# Reading a nanobody interface on an NTF2 family protein

The target is a nuclear transport factor 2 (NTF2) family protein from Sphingomonadales, possibly one domain of a longer chain.

Target sequence: MRSPDEEAALAVVDRMKEGWQKLDGDLILSLFHDDAVMQSMMKEPYRGKAEIKAMLDGFFAIATAVRMEVLNRRVEGNVVTLERRDHFTARGKSGILPAVGIFEVEDGLIRTWREYYDWGMYERQIAD

The binder is a nanobody of 121 residues, numbered sequentially rather than by an antibody scheme.

Starting sequence: QVQLQESGGGLVQAGGSLRLSCAASGRTDGIVIMGWYRQAPGKERELVATIDSDGITDYADSVRGRFTIARDNAKNTVYLQMNSLNPEDTAVYYCNAFKWDPDILDFVRYWGQGTQVTVSS

Backbone model:
């Protein structure tokens, strides 16, 4: 049995997935708190909407397709875990990136998002 | 790759003003956000103010209305006008640049060495 807060957290993450698959940076950005932190765990975090927007603008400048193949979707309290394989086309190259995301949702918006994946795997797939 | 040079720090009486400058040099193409952070003794470094390439600014609540960030994109320089200073503003102030790095296909941060601001009561 899921609580109303757990249902809301899942809904926010489902909207996040939709935004990425539509390459819709405005939708994605709207799902964050003003002081949200997003971090790929091998890198420094993006703090606040301005930095997150810069990251989205940078990625969507080179990406033309994203499909998130969800393997596991878990919720407990306000925390969602999303294990997936992301199918992407970036810099004209198609690839697949396994990843796990941990989302902490407050008041229907993402407060923190931590991403665990192999950055080198992504980088090699889009290298010239 | 990017060098940040702060200036303008110093000692000032409470209620006074200072203006900090930070000039970016080197490979400055791709800098999208510049800003100021500060660190008081025994405390974590905290955000003070940022300005992006579109001129959109953001401020910490503790400085909103007293501090103003501005930029000169032609010189890759940001300024922090600090008014109505109080002793709690005493800290080392660090310039920060948030830059796209095409070699790693990601954003990186560059930091200046810091400039001391001391506000006496």
């Amino acid at each position: 049995m899921r609580s109303p807060d757990e249902e809301a957290a899942l809904a926010v993450v489902d909207r996040m997935k939709e935004g990425w698959q539509k390459l819709d940076g405005d939708l994605i950005l709207s799902l964050f708190h003003d002081d949200a932190v997003m971090q790929s765990m091998m890198k420094e975090p993006y703090r606040g909407k301005a930095e997150i927007k810069a990251m989205l603008d940078g990625f969507f400048a080179i990406a033309t397709a994203v499909r998130m193949e969800v393997l596991n979707r878990r919720v407990e309290g306000n925390v969602v875990t999303l294990e997936r394989r992301d199918h992407f086309t970036a810099r004209g190259k198609s690839g697949i990136l396994p990843a796990v995301g941990i989302f902490e949702v407050e008041d229907g918006l993402i407060r923190t998002w931590r991403e665990y994946y192999d950055w080198g795997m992504y980088e090699r797939q889009i290298a010239d | 790759q990017v060098q940040l040079q702060e200036s303008g720090g110093g000692l000032v009486q409470a209620g006074g003003s200072l203006r900090l400058s930070c000039a970016a040099s080197g490979r400055t193409d791709g800098i999208v956000i510049m800003g100021w952070y500060r660190q008081a003794p025994g405390k974590e470094r905290e955000l003070v103010a940022t300005i992006d390439s579109d001129g959109i600014t953001d401020y910490a609540d503790s400085v909103r209305g007293r501090f103003t960030i501005a930029r000169d994109n032609a010189k890759n320089t940001v300024y922090l006008q600090m008014n109505s200073l109080n002793p709690e503003d005493t800290a080392v102030y660090y310039c920060n640049a948030f830059k796209w790095d095409p070699d790693i296909l990601d954003f990186v941060r560059y930091w200046g060495q810091g400039t001391q601001v001391t506000v006496s009561s």

The site on the target includes a loop from Lys43 to Gly48, a helical stretch from Lys49 to Ile62, and residues farther along, including Arg91, Trp119, Tyr122 and Ile126.

Every structure here is computed, and every verdict on binding is a prediction rather than a measurement. Each mutant is made from the incumbent, the best design so far, and compared with it.

## CDR3 where the target's loop meets the helix

Problem: What does p.Arg109Gly do in the binder's CDR3?

Solution: Predicted affinity falls, and the starting design stays. Arg109 forms salt bridges with the target's Glu44 and Glu51 and a hydrogen bond to the Pro45 backbone. Glycine has no side chain to offer, and the mutant cannot be placed reliably on the target. The arginine probably anchors the loop between the two acids.

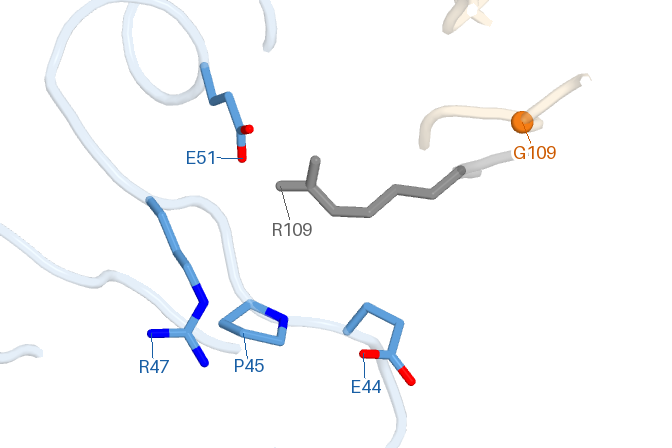
The p.Arg109Gly change beside target Glu44, Pro45 and Glu51, with the old side chain gray, the new one orange and target residues blue. Each close-up shows one of several predicted models, with close polar atoms joined by dashes; the description keeps to bonds found in a majority of the models.

Problem: How does p.Phe107Leu, also in CDR3, fare?

Solution: Predicted affinity rises, making this the incumbent. Phenylalanine rests against the target's Ala54, whereas leucine reaches Tyr46, Ala54 and Met55. Binder Ile33, Tyr37 and Trp100 also gain contacts, with target Ala54, Arg47 and Gly58 respectively. The smaller, more flexible side chain seems to fit this hydrophobic patch better, letting its neighbours settle.

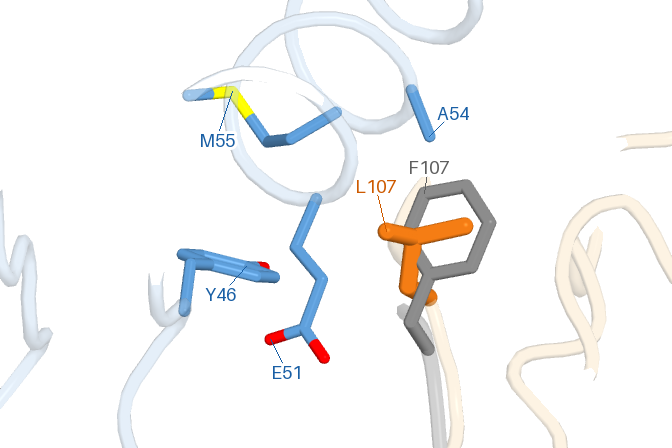
The p.Phe107Leu change with target Tyr46, Ala54 and Met55.

Problem: What follows from combining p.Val32Gln in CDR1 with p.Leu107Ile and p.Arg109Tyr?

Solution: Predicted affinity is lower, so the incumbent holds. Gln32 adds a hydrogen bond to the backbone of target Ala54, and Ile107 trades Met55 for Glu51. Tyr109 hydrogen-bonds to Glu51 but, being neutral, forms neither salt bridge. Losing the charge is a plausible cause, though three changes and a shifted pose prevent a firm attribution.

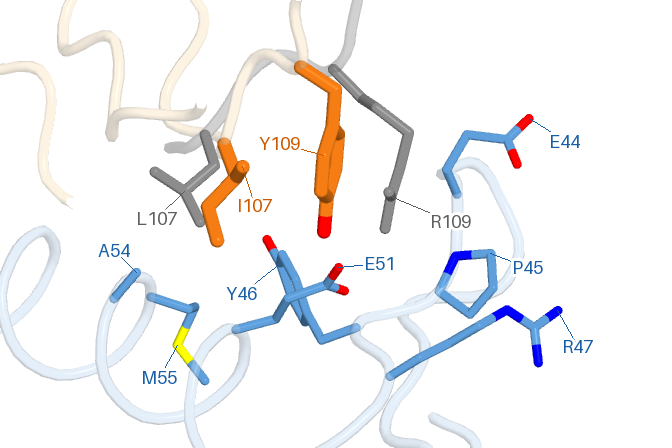
The p.Leu107Ile and p.Arg109Tyr changes with target Glu44, Tyr46, Glu51 and Met55.

## The helix face and its edges

Problem: Where does p.Ile33Val in CDR1 leave the design?

Solution: Predicted affinity is higher, and the change is kept. Valine, one carbon shorter, still touches the target's Ala50 and Glu51 but lets go of Ala54. In CDR2, binder Thr50 now meets Glu51, while Asp52 and Asp54 form salt bridges with target Lys53. Although two hydrogen bonds elsewhere disappear, the trimmed side chain may let CDR2 approach the helix.

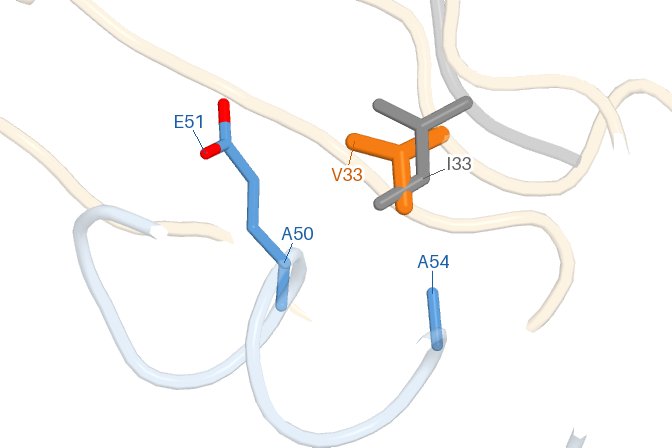
The p.Ile33Val change with target Ala50, Glu51 and Ala54.

Problem: What is the effect of p.Asp58Glu in CDR2?

Solution: Predicted affinity is about the same, and the incumbent remains. Both acids hydrogen-bond to the backbone of target Lys49 and Ala50, where the start of a helix typically welcomes negative charge. Packing slides from Gly48 toward Ala50. The bridge from binder Asp52 to Lys53 goes too, at no evident net cost.

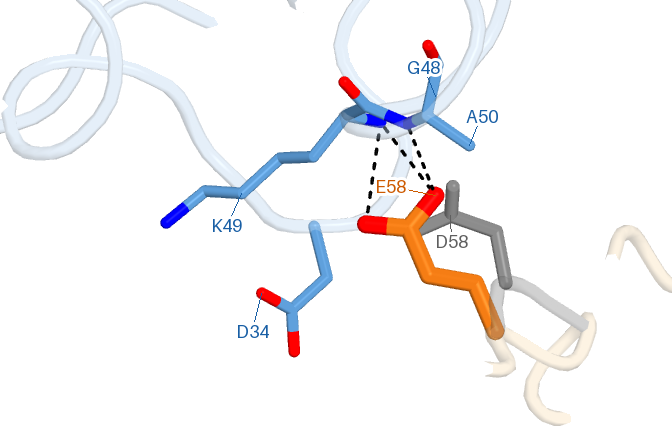
The p.Asp58Glu change with target Gly48, Lys49 and Ala50.

Problem: And p.Leu105Ile, in CDR3?

Solution: Predicted affinity holds level, so leucine stays. Leucine lies against the target's Ile62 and Arg91, and isoleucine against Arg91 and Ile126. Exchanging one hydrophobic partner for another appears to be an even trade.

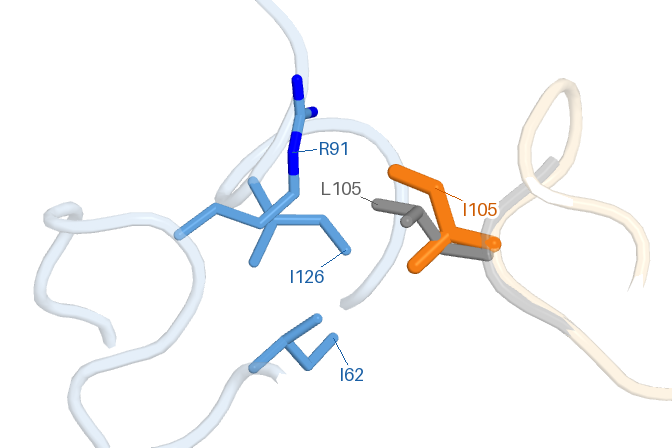
The p.Leu105Ile change with target Ile62, Arg91 and Ile126.

Problem: How do p.Asp58Asn, p.Leu105Ile and p.Leu107Arg work together?

Solution: Predicted affinity falls sharply, and the mutant is discarded. Asn58 gives up the backbone bonds to target Lys49 and Ala50 for one to Asp34. Arg107 leaves Ala54 and Met55 and bonds to the backbone of Glu44 and Pro45. Since Ile105 is neutral alone, suspicion rests on the lost acid at 58, the charge at hydrophobic 107, or both.

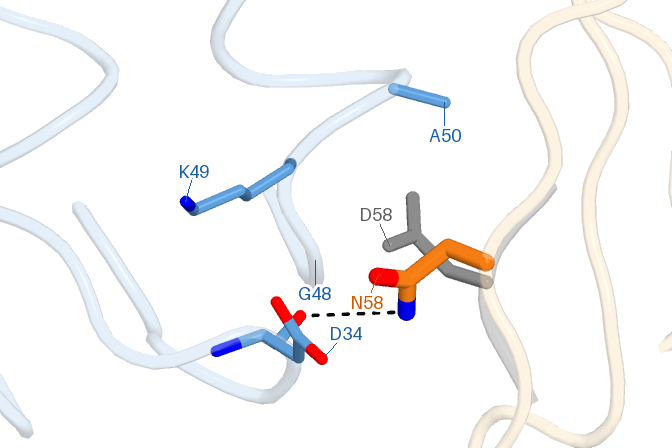
The p.Asp58Asn change with target Asp34, Lys49 and Ala50.

Problem: What comes of pairing p.Trp100Thr and p.Leu107Ile in CDR3?

Solution: The pair has lower predicted affinity and is dropped. Tryptophan covers the target's Gly58, where the absence of a side chain leaves room for a broad ring. Threonine makes no lasting contact, and Ile107 keeps only Ala54 of leucine's three partners. Either loss of packing could be responsible.

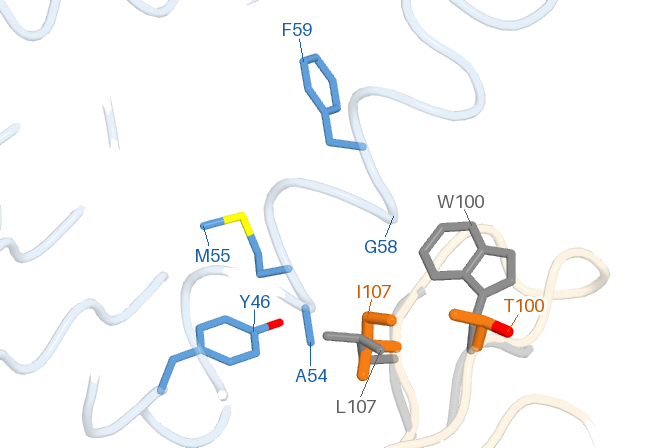
The p.Trp100Thr and p.Leu107Ile changes with target Tyr46, Ala54, Met55 and Gly58.

Problem: What about p.Val32Ala with p.Thr50Tyr and p.Asp58Glu, across CDR1 and CDR2?

Solution: Predicted affinity is far lower, leaving the incumbent in place. Ala32 only grazes target Ala54, as valine does, and Glu58 keeps its backbone bonds. Tyr50 gains a hydrogen bond to target Glu51, but binder Val33 loses Glu51 and binder Leu47 loses target Arg47. The bulky ring may push its neighbours away, though this mutant does not isolate it.

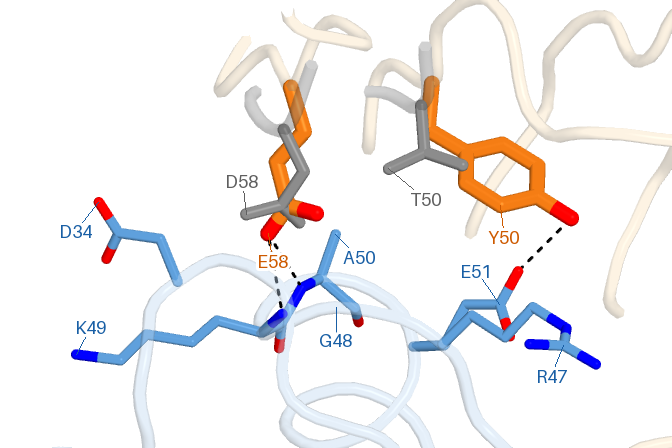
The p.Thr50Tyr and p.Asp58Glu changes with target Lys49, Ala50 and Glu51.

## Around the target's Lys43 and Glu51

Problem: How does CDR3 respond to p.Asp106Tyr?

Solution: Predicted affinity falls, and aspartate stays. Tyrosine gives up the salt bridge to target Lys43, hydrogen-bonds to Ser40 and packs against Lys43, Tyr46 and Trp119. The loop gains backbone bonds to Arg91 and Tyr122, while binder Val33 and Asp58 lose packing on the helix. The contacts do not clearly explain the result, but the ring may disturb how the binder sits.

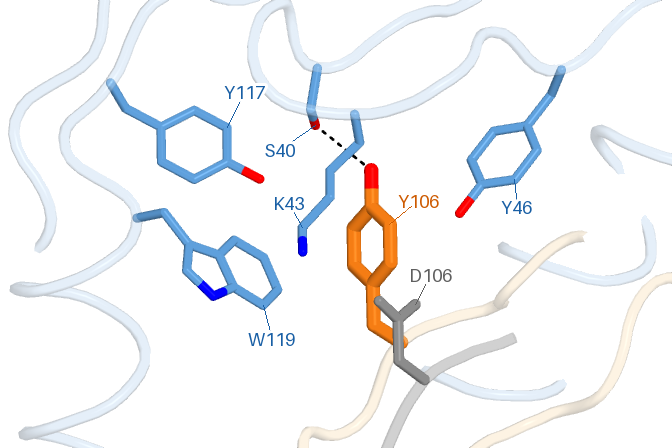
The p.Asp106Tyr change with target Ser40, Lys43, Tyr46 and Trp119.

Problem: What does p.Thr50Arg do in CDR2?

Solution: Predicted affinity falls a long way, and the change is rejected. Threonine sits against the target's Glu51, so arginine might seem a natural partner, yet no dependable pose emerges. Together with the Tyr50 mutant, this suggests little room for a large side chain here.

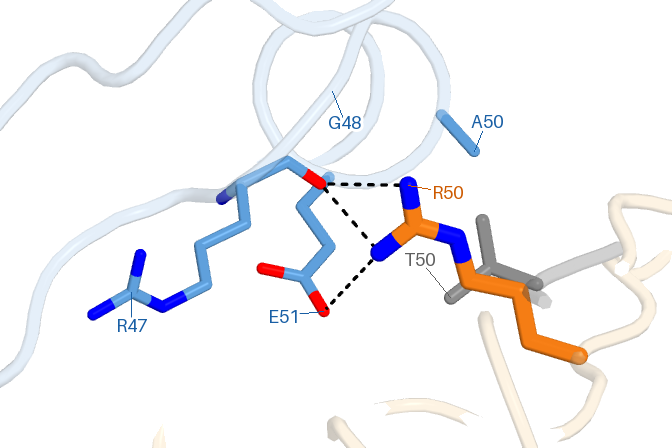
The p.Thr50Arg change with target Arg47, Ala50 and Glu51.

Problem: What happens with p.Val33His, p.Asp52Met and p.Asp106Met, one in each CDR?

Solution: Predicted affinity is much lower, and the incumbent stands. These changes enlarge the valine beside target Ala50 and Glu51 and remove the acids paired with Lys53 and Lys43. The resulting pose is too uncertain to read, so no single change can be blamed.

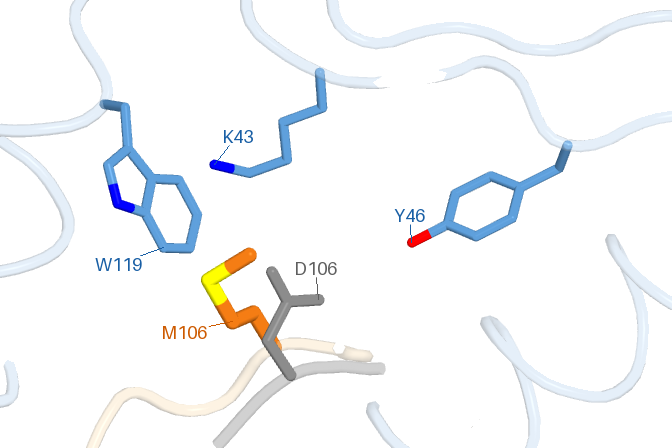
The p.Asp106Met change with target Lys43, Tyr46 and Trp119.

## Along the CDR3 contact surface

Problem: How does the design take p.Phe98Leu with p.Leu105Ser?

Solution: Predicted affinity rises, and both changes carry forward. Leu98 keeps phenylalanine's partners, target Tyr46 and Glu51. Ser105 merely brushes Ile62, Arg91 and Ile126, and binder Asp52 loses its bridge to Lys53. These contacts do not account for the gain. Leucine may fit more comfortably at 98, but neither change is tested alone.

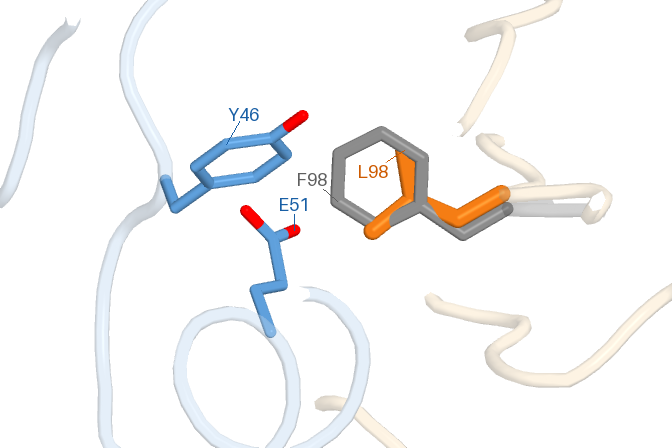
The p.Phe98Leu change with target Tyr46 and Glu51.

Problem: What results from p.Asp58Glu, p.Ser105Leu and p.Val108Glu?

Solution: Predicted affinity is higher, and all three enter the incumbent. The restored Leu105 packs against target Ile62, Arg91 and Ile126, while Glu58 contacts Lys49 and Ala50. Neither residue at 108 touches the target consistently. Binder Trp100 also gains Phe59, Ile104 gains Trp119, and the Pro102 backbone bonds to Arg91. Fuller CDR3 packing is a plausible reason, though credit belongs to the set.

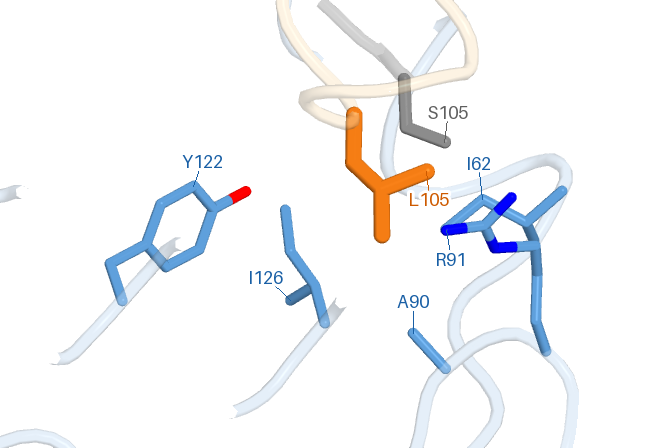
The p.Ser105Leu change with target Ile62, Arg91 and Ile126.

Problem: In this setting, what does the reversal p.Leu107Phe do?

Solution: Predicted affinity falls steeply, so leucine is retained. Phenylalanine keeps target Ala54 and Met55 but loses the packing on Tyr46 and the backbone hydrogen bonds to Lys43 and Tyr46. The new contacts of binder Trp100, Pro102 and Ile104 vanish as well, suggesting that the ring unseats much of the loop.

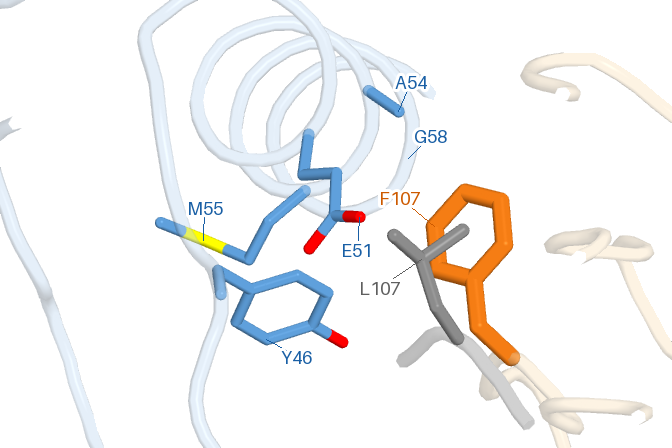
The p.Leu107Phe change with target Tyr46, Ala54 and Met55.

Problem: What does p.Asp106Met do on its own?

Solution: Predicted affinity is essentially unchanged, and the incumbent stays. Aspartate's salt bridge to target Lys43 and hydrogen bond to Tyr46 give way to packing on Met55, Trp119 and Tyr122. Flexible hydrophobic contact apparently compensates, so the charge looks dispensable, and the Tyr106 result may reflect shape instead.

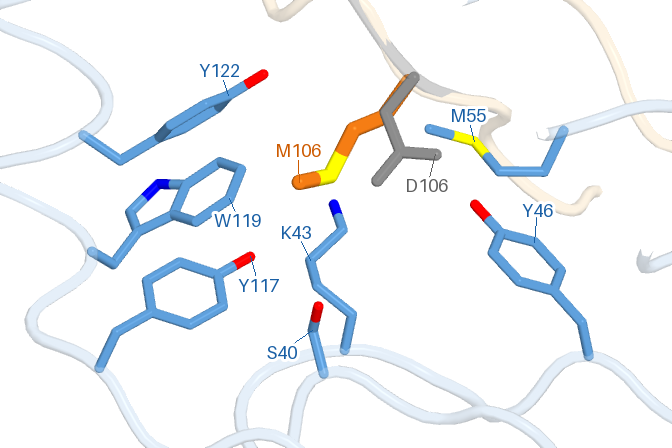
The p.Asp106Met change with target Lys43, Met55, Trp119 and Tyr122.

## What this target wants

The best design carries p.Ile33Val, p.Asp58Glu, p.Phe98Leu, p.Phe107Leu and p.Val108Glu. Its predicted affinity is far higher than the starting design's, and its interface is modelled with confidence.

Final sequence: QVQLQESGGGLVQAGGSLRLSCAASGRTDGIVVMGWYRQAPGKERELVATIDSDGITEYADSVRGRFTIARDNAKNTVYLQMNSLNPEDTAVYYCNALKWDPDILDLERYWGQGTQVTVSS

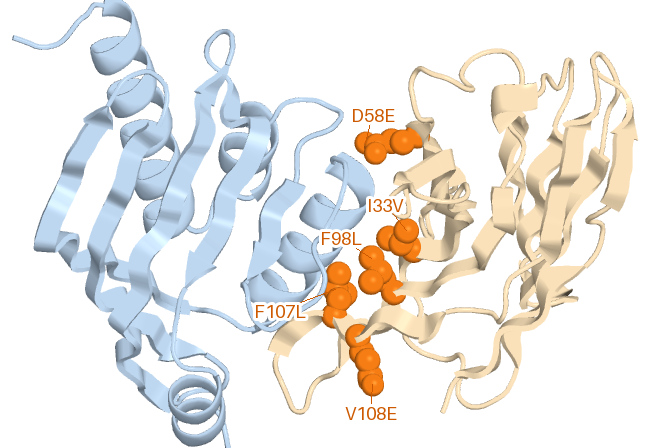
The final complex, with the target pale blue, the binder pale orange and side chains that differ from the start as orange spheres.

The predictions favor an interface carried mainly by CDR3. The clearest preferences are Arg109 between the target's Glu44 and Glu51, and Leu107 against Tyr46, Ala54 and Met55. Binder Leu98, Trp100, Ile104 and Leu105 extend the hydrophobic surface, though their individual contributions are less certain. Position 106 accepts either aspartate for target Lys43 or methionine for the nearby hydrophobic residues.

Outside CDR3, the predictions favor compact side chains at binder positions 33 and 50, and either acid at 58, facing the start of the helix. Framework residues Tyr37, Leu47 and Trp111 add contacts with target Arg47, Glu51 and Glu44.

They disfavor removing Arg109, putting phenylalanine at 107 or tyrosine at 106, and enlarging position 50. On this target, fit appears to matter more than extra bulk, and a new hydrogen bond does not guarantee higher predicted affinity.